Q: The target is the phage NinH protein from Providencia: MQAEITTIPELLIKHYGNMTAVARELGVYRATVRRFARDLNGSEHLVSRGQLFTMCRQRGTSGNKL
The starting nanobody is: EVQLVESGGGLVQPGRSLTLSCAASGFTISDYLMGWYRQAPGKQRELVAAIYDGATFYADSVKGRFTISRDNAKNSIYLQMNSLRPEDTALYYCAAVRRLRRLSYWGQGTQVTVSS

Modelled complex:
Amino acid sequence: MQAEITTIPELLIKHYGNMTAVARELGVYRATVRRFARDLNGSEHLVSRGQLFTMCRQRGTSGNKL
Amino acid sequence: EVQLVESGGGLVQPGRSLTLSCAASGFTISDYLMGWYRQAPGKQRELVAAIYDGATFYADSVKGRFTISRDNAKNSIYLQMNSLRPEDTALYYCAAVRRLRRLSYWGQGTQVTVSS
Repeated sequence: MQAEITTIPELLIKHYGNMTAVARELGVYRATVRRFARDLNGSEHLVSRGQLFTMCRQRGTSGNKL
Repeated sequence: EVQLVESGGGLVQPGRSLTLSCAASGFTISDYLMGWYRQAPGKQRELVAAIYDGATFYADSVKGRFTISRDNAKNSIYLQMNSLRPEDTALYYCAAVRRLRRLSYWGQGTQVTVSS
């Protein structure tokens, strides 16, 4: 059984750069596809079984120092 | 030999909590995307939560209720499941995925049943 994890850049390759086609496959806005179009490593998103998963940031944590 | 062994499943009432564990052997989990999948009877297996390089990812249906965590020293991942609902009833699988999605390992699954 394959894990079926891919990324928006990989889907764009599959669809010859057609952002509208990728948006239709995922059921998201084209702007969402553009947002992740350069996340080559999937550090901020992943796609599984036609669903987009975005990174969940830790609540109440920041990089700011006092 | 690569193994993933899930534990912690059971029968619980709605609103209760369970913690699932997955112990890995034969490889080091820190180099992998580690995930929990579930499959309910008659449905397709779906990704529930994943952890990779400090980032966590959750299905919309479990956000705010489930928490994935990783313990590299024990070579294990966990799924804390709070506020369980009957629709969470499924066989839960641990998976390890190479970053390029060319190699995956799977556990045998642990059953979670949420019923009155």
Where do they meet?

A: With each chain numbered sequentially, the nanobody covers the target's N-terminal M1, A3 and I5, plus strands and loops from E44 to C56. Every structure and binding outcome here is computed, not measured.

Q: The first step is L33V+F57L. Binder L33 touches target I5, while F57, in CDR2, lies against target E44, H45, L46, F53, T54 and M55. Is this variant going to bind worse?

A: Yes, far worse in the prediction. No reliable binding arrangement emerges. Both side chains shrink, which may leave hydrophobic gaps.

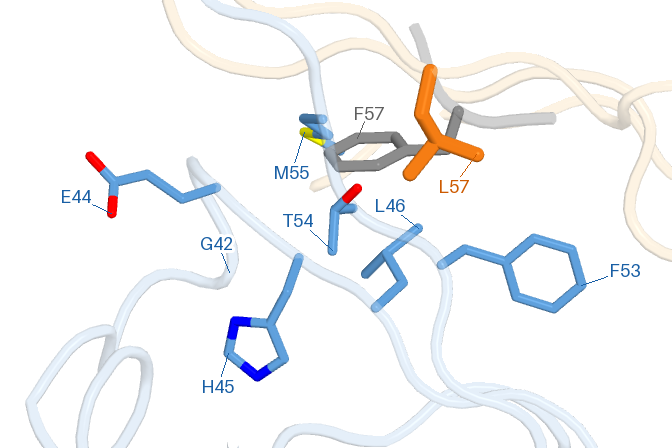
F57L near target L46, F53 and M55, with the old side chain gray, the new one orange and target residues blue. Each close-up shows one of several predicted models, with close polar atoms joined by dashes; the text counts only contacts that most of the models share.

Q: Binder V97, in CDR3, touches target A3. Is V97I something I'd regret ordering?

A: No, it improves predicted binding and becomes the current lead. Isoleucine still meets A3, and its extra carbon probably fills the space beside that small residue better.

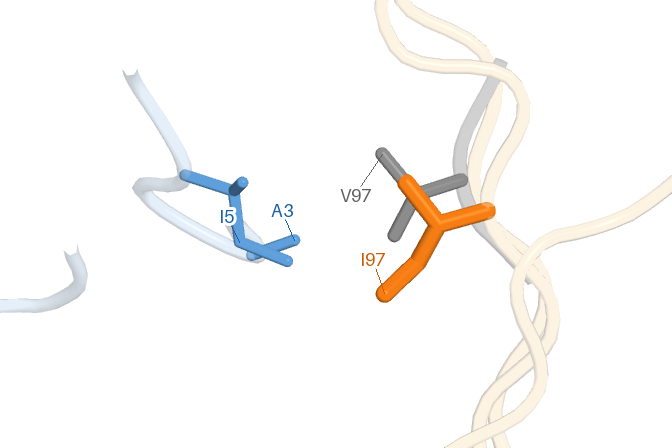
V97I beside target A3 and I5.

Q: F57Y+S104A alters the binder's aromatic contact and a serine that grazes target M1. Could it weaken the interaction?

A: Yes, it likely weakens it greatly, leaving no dependable placement. Tyrosine's hydroxyl may fit poorly, but the two mutations aren't separated.

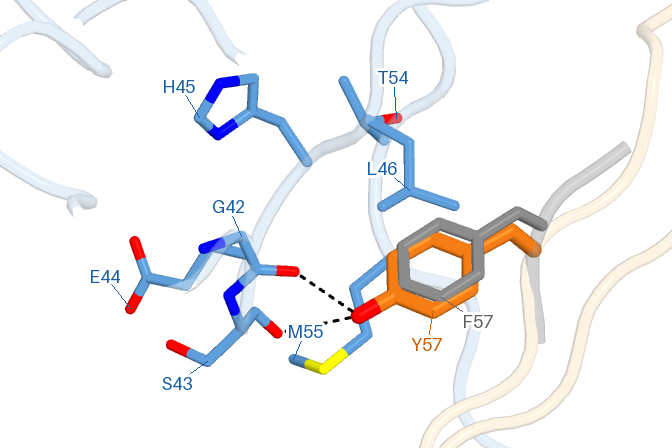
F57Y near target H45, L46 and M55.

Q: In I29V+F57K, binder I29 has no lasting contact, while F57 covers the patch around target F53. Claim: this binds better than the current lead. Agree?

A: Disagree; it is predicted to bind worse. The nanobody repositions, with K57 touching target I5 and L46 and forming a salt bridge to E10. That apparently doesn't replace the ring's packing.

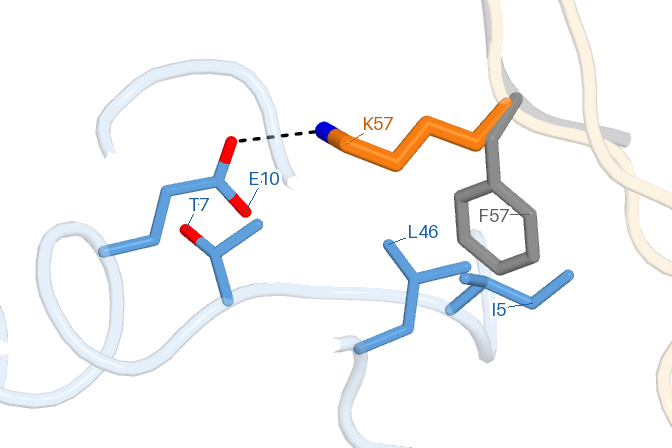
F57K near target I5, E10 and L46, with the old binder laid onto the new pose.

Q: T56S+F57W changes that ring and binder T56, whose backbone hydrogen-bonds to that of target C56. Will it bind worse?

A: Yes, modelled binding is worse. S56 keeps the bond and adds another to C56, while W57 retains the patch except target E44. Tryptophan may be too bulky here.

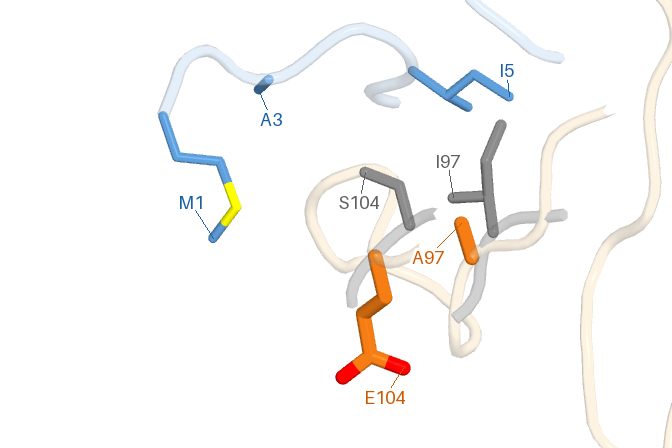
I97A+S104E near target M1, A3 and I5.

Q: That question skips a step that comes just before it, also made on the V97I lead: I97A+S104E. Binder I97 rests on target A3, and S104 brushes M1. Would I regret that pair?

A: Probably; predicted binding is far worse, with no trustworthy arrangement. Lost packing at A3 or the added charge could be responsible. Neither this pair nor T56S+F57W is carried forward.

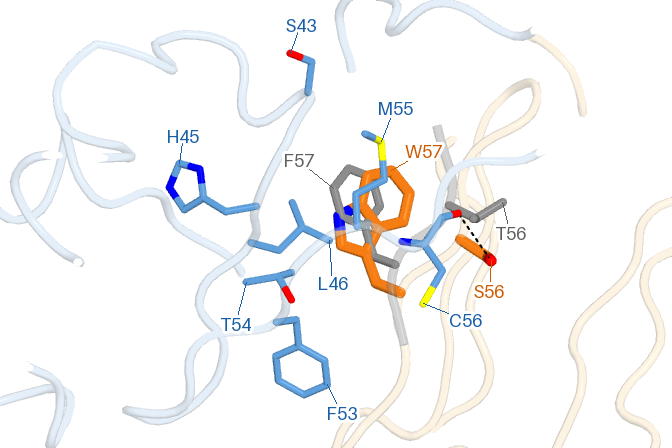
T56S+F57W near target F53, M55 and C56.

Q: Next is Y58F+R101L. Binder Y58 touches target C56, and R101 has no stable partner. Could this weaken the interaction?

A: Unlikely; it is predicted to strengthen it, and both mutations join V97I in the current lead. F58 still touches C56 and L101 makes no regular contact, so the contacts don't explain the gain.

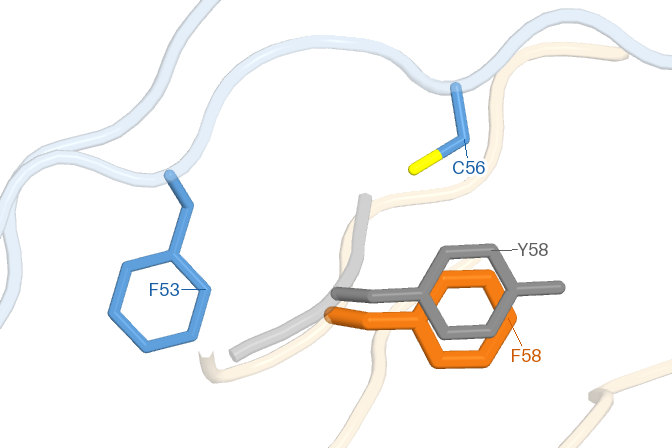
Y58F beside target F53 and C56.

Q: F57R+I97A replaces the binder's contacts with the target's F53 patch and A3. Claim: it is a better binder. Agree?

A: Disagree; it is predicted to be about equal, so the current lead stays. The nanobody sits differently: R57 touches target I5, hydrogen-bonds to its backbone and pairs with E10, while A97 meets target F53 and M55. This alternative fit seems to compensate.

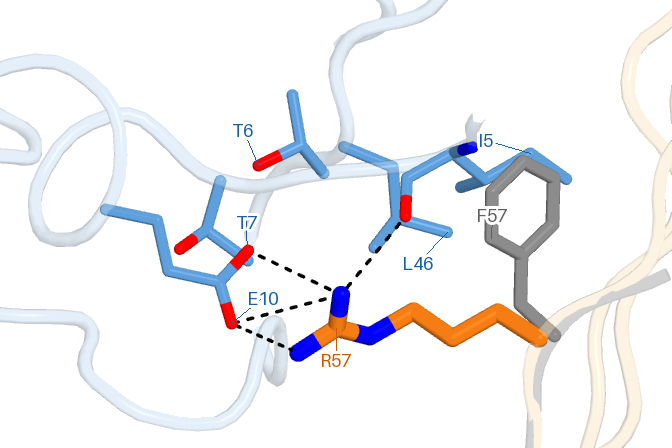
F57R near target I5 and E10, with the old binder laid onto the new pose.

Q: Y52V+A55G+F58D is all in CDR2. Binder Y52 has no lasting contact, A55 touches target M55, and F58 touches C56. Is it going to bind worse?

A: No, better by prediction, and all three enter the current lead. V52 grazes target M55, G55 skims M55 through Q58, and D58 brushes F53. Binder R45 gains a hydrogen bond to target Q2's backbone, while binder L33 loses contact with target L46. Glycine may let the loop settle, though no mutation is isolated.

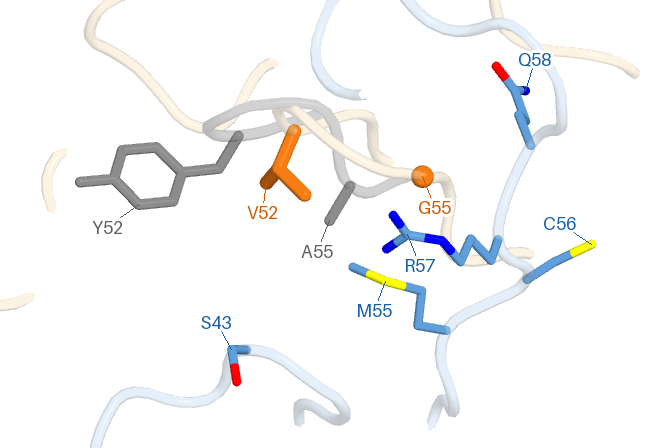
Y52V+A55G near target M55, C56, R57 and Q58.

Q: Would I regret T56F+F57I+R99Y? Binder T56 pairs with target C56, F57 covers its patch, and R99, in CDR3, now touches target I5 and forms a salt bridge with E10.

A: Probably; computed binding gets far worse, and no convincing complex forms. Losing both the ring at 57 and the charge at 99 is a plausible cause.

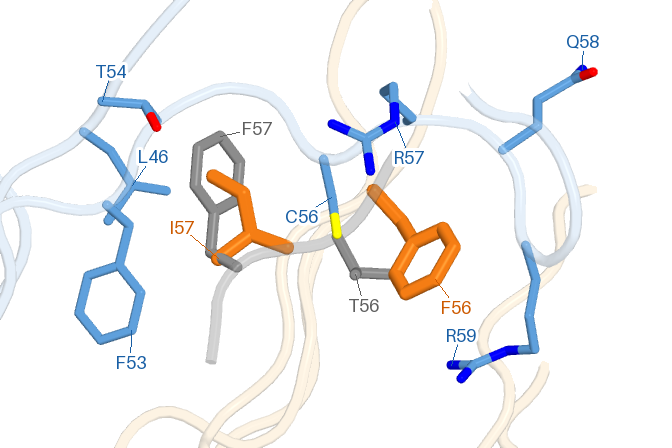
T56F+F57I near target L46, F53 and C56.

Q: In F57Y+D58Y+L100G, the ring changes along with binder D58 and L100, which lightly touch target F53 and E10, respectively. Could this weaken binding?

A: Yes, a large loss is predicted. Y57 keeps the patch except E44, Y58 grazes target F53 and C56, and G100 has no stable partner. Binder Y37 and R45 lose hydrogen bonds to the target backbone at A3 and Q2. Both variants carrying F57Y fare badly, which casts suspicion on the hydroxyl.

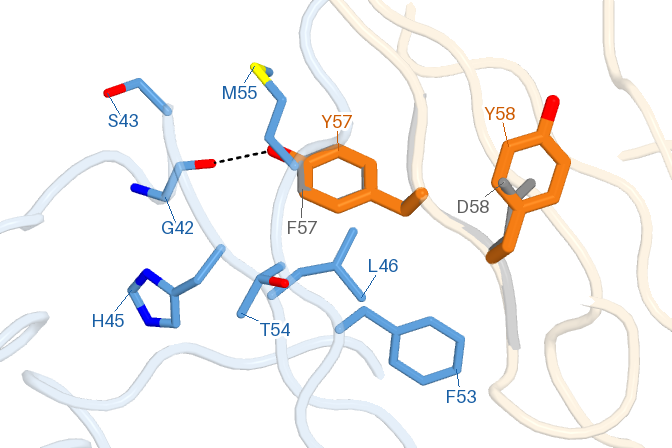
F57Y+D58Y near target H45, F53 and M55.

Q: Binder D53 makes no consistent target contact. Claim: D53S binds better than the current lead. Agree?

A: Disagree; predicted binding is about equal, and it isn't kept. Serine finds no partner either, presumably why little changes.

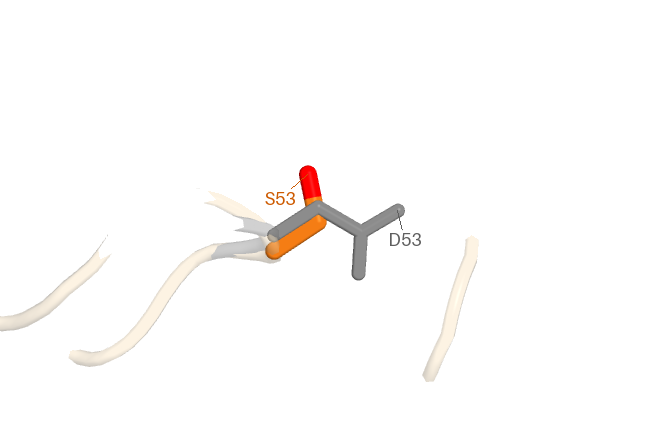
D53S, with no target residue close enough to draw.

Q: R99Q replaces the binder arginine that meets target I5 and E10. Will it bind worse?

A: Yes, far worse in the model. Q99 touches I5 and hydrogen-bonds to its backbone, but the salt bridge is gone. Binder I97 shifts from target A3 to I5, and binder Y37 and W106 lose hydrogen bonds to target A3 and M1. This lone mutation suggests the charge pair steadies the wider interface.

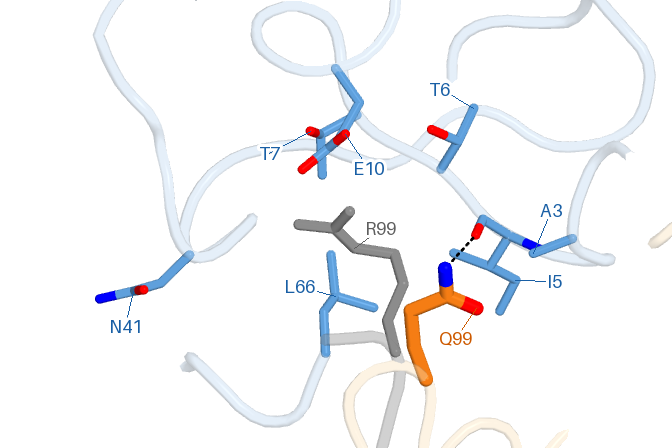
R99Q near target A3, I5 and E10.

Q: Is I97P+S104Y an order I'd regret? Those binder positions sit against target A3 and, faintly, M1.

A: Probably; expected binding is far worse, with no credible placement. Proline may distort the backbone, or tyrosine may crowd the target's N-terminus.

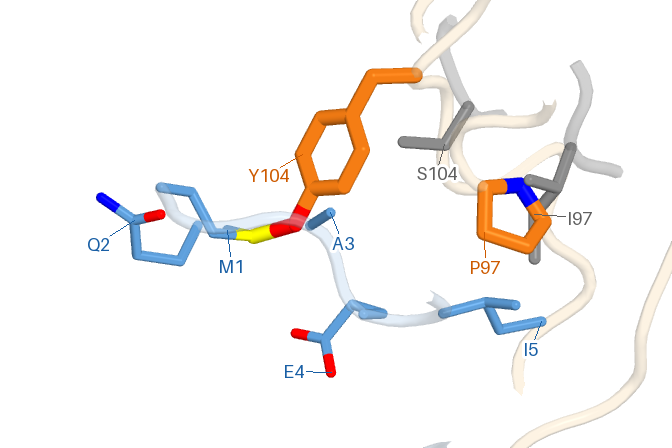
I97P+S104Y beside target M1 through I5.

Q: F57N+R99K+S104L alters the binder's contacts with the target's F53 patch, I5 and E10, and M1. Could it weaken the interaction?

A: Yes, it is predicted to weaken it severely, and the placement is uncertain. Lysine keeps the charge, but that apparently can't rescue a combination that puts a small polar residue at 57.

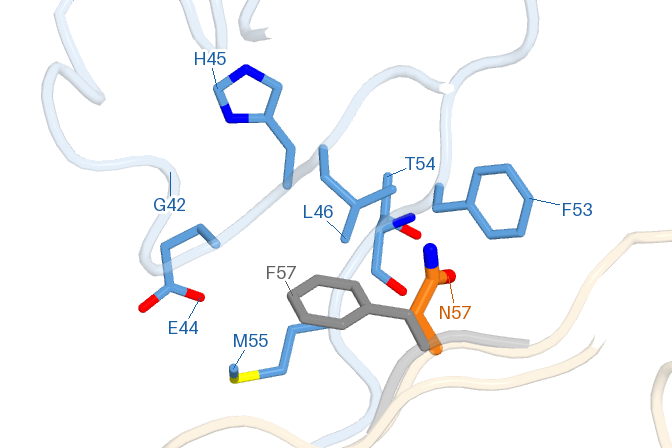
F57N near target L46, F53 and M55, with the variant laid onto the earlier design's pose.

Q: Binder T56 bonds to target C56, and R99 meets I5 and E10. Claim: T56R+R99Y is a better binder. Agree?

A: Disagree; modelled binding is worse. R56 keeps the backbone bond, Y99 lies against target I5 and T7, and binder L100 gains contact with target N41. The added packing probably can't repay the lost salt bridge.

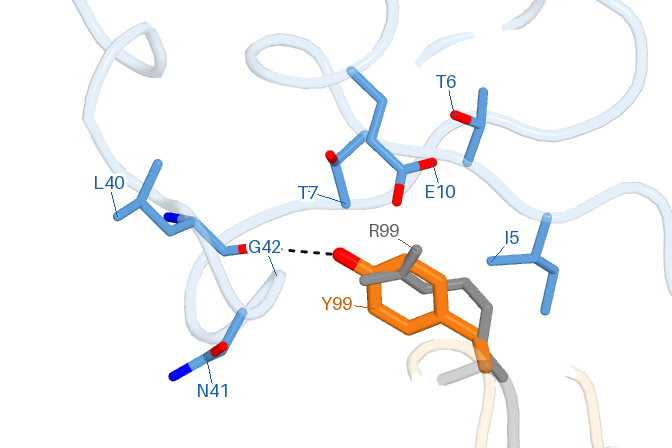
R99Y near target I5, T7 and E10.

Q: G55S+T56Q+R99N changes those same two positions plus binder G55, which skims target M55 through Q58. Is it going to bind worse?

A: Yes, far worse by prediction, without a reliable arrangement. Asparagine can't form the E10 salt bridge, although the CDR2 mutations may also contribute.

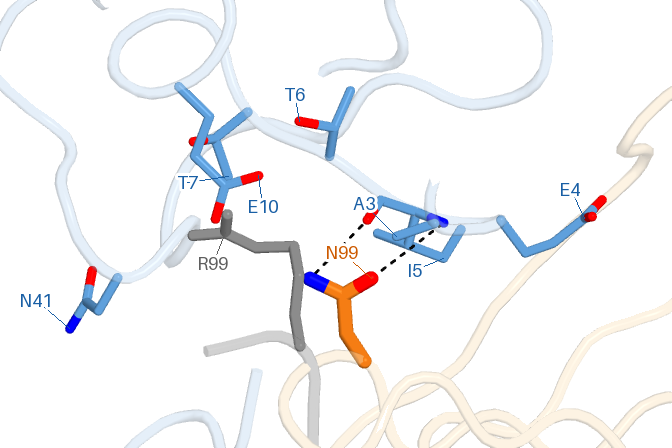
R99N near target I5, T7 and E10.

Q: Binder A59 touches target F53, and S104 grazes M1. Would I regret A59L+S104D?

A: No, predicted binding improves, making it the current lead. L59 rests on F53, while D104 lies against M1 and hydrogen-bonds to target Q2's backbone. Binder R45 trades its Q2 bond for one from its own backbone to target R49, and binder W106 loses its bond to M1. Fuller packing, the new polar contacts or both may explain the gain.

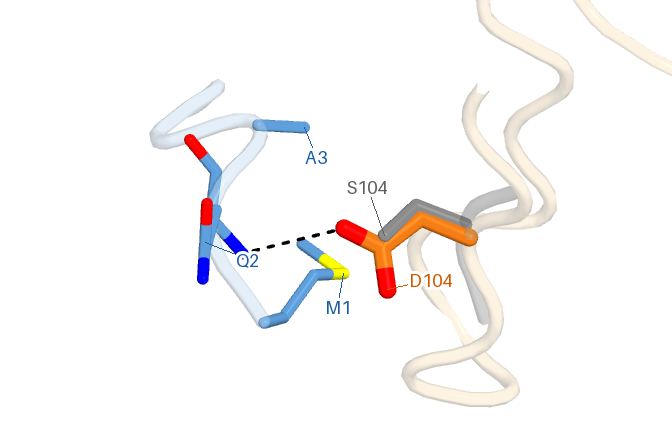
S104D beside target M1, Q2 and A3.

Q: Which design is best overall?

A: The one carrying Y52V+A55G+Y58D+A59L+V97I+R101L+S104D, predicted to bind far better than the start, with a confidently modelled interface: EVQLVESGGGLVQPGRSLTLSCAASGFTISDYLMGWYRQAPGKQRELVAAIVDGGTFDLDSVKGRFTISRDNAKNSIYLQMNSLRPEDTALYYCAAIRRLLRLDYWGQGTQVTVSS

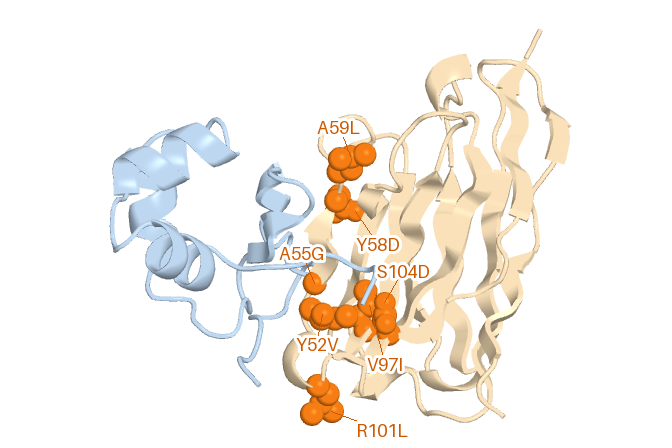
The final complex, with the target pale blue, the binder pale orange and side chains that differ from the start as orange spheres.

Q: What does this target want from a binder?

A: The predictions favor phenylalanine at binder 57 against target H45, L46 and F53 through M55, and arginine at 99 pairing with target E10. Around them, they favor isoleucine at 97 on target A3 and backbone hydrogen bonds from binder G54 and T56 to target Q58 and C56. Glycine at 55, leucine at 59 and aspartate at 104 are favored within combinations. The binder's framework contributes too: Y37 and W106 meet the target's N-terminus, Q44 and R45 hold target R49, and L47 touches target L46, S48 and F53.

They argue against removing the charge at 99 or replacing F57, even with another aromatic residue. The only such variant to hold level, F57R+I97A, binds in a different modelled arrangement.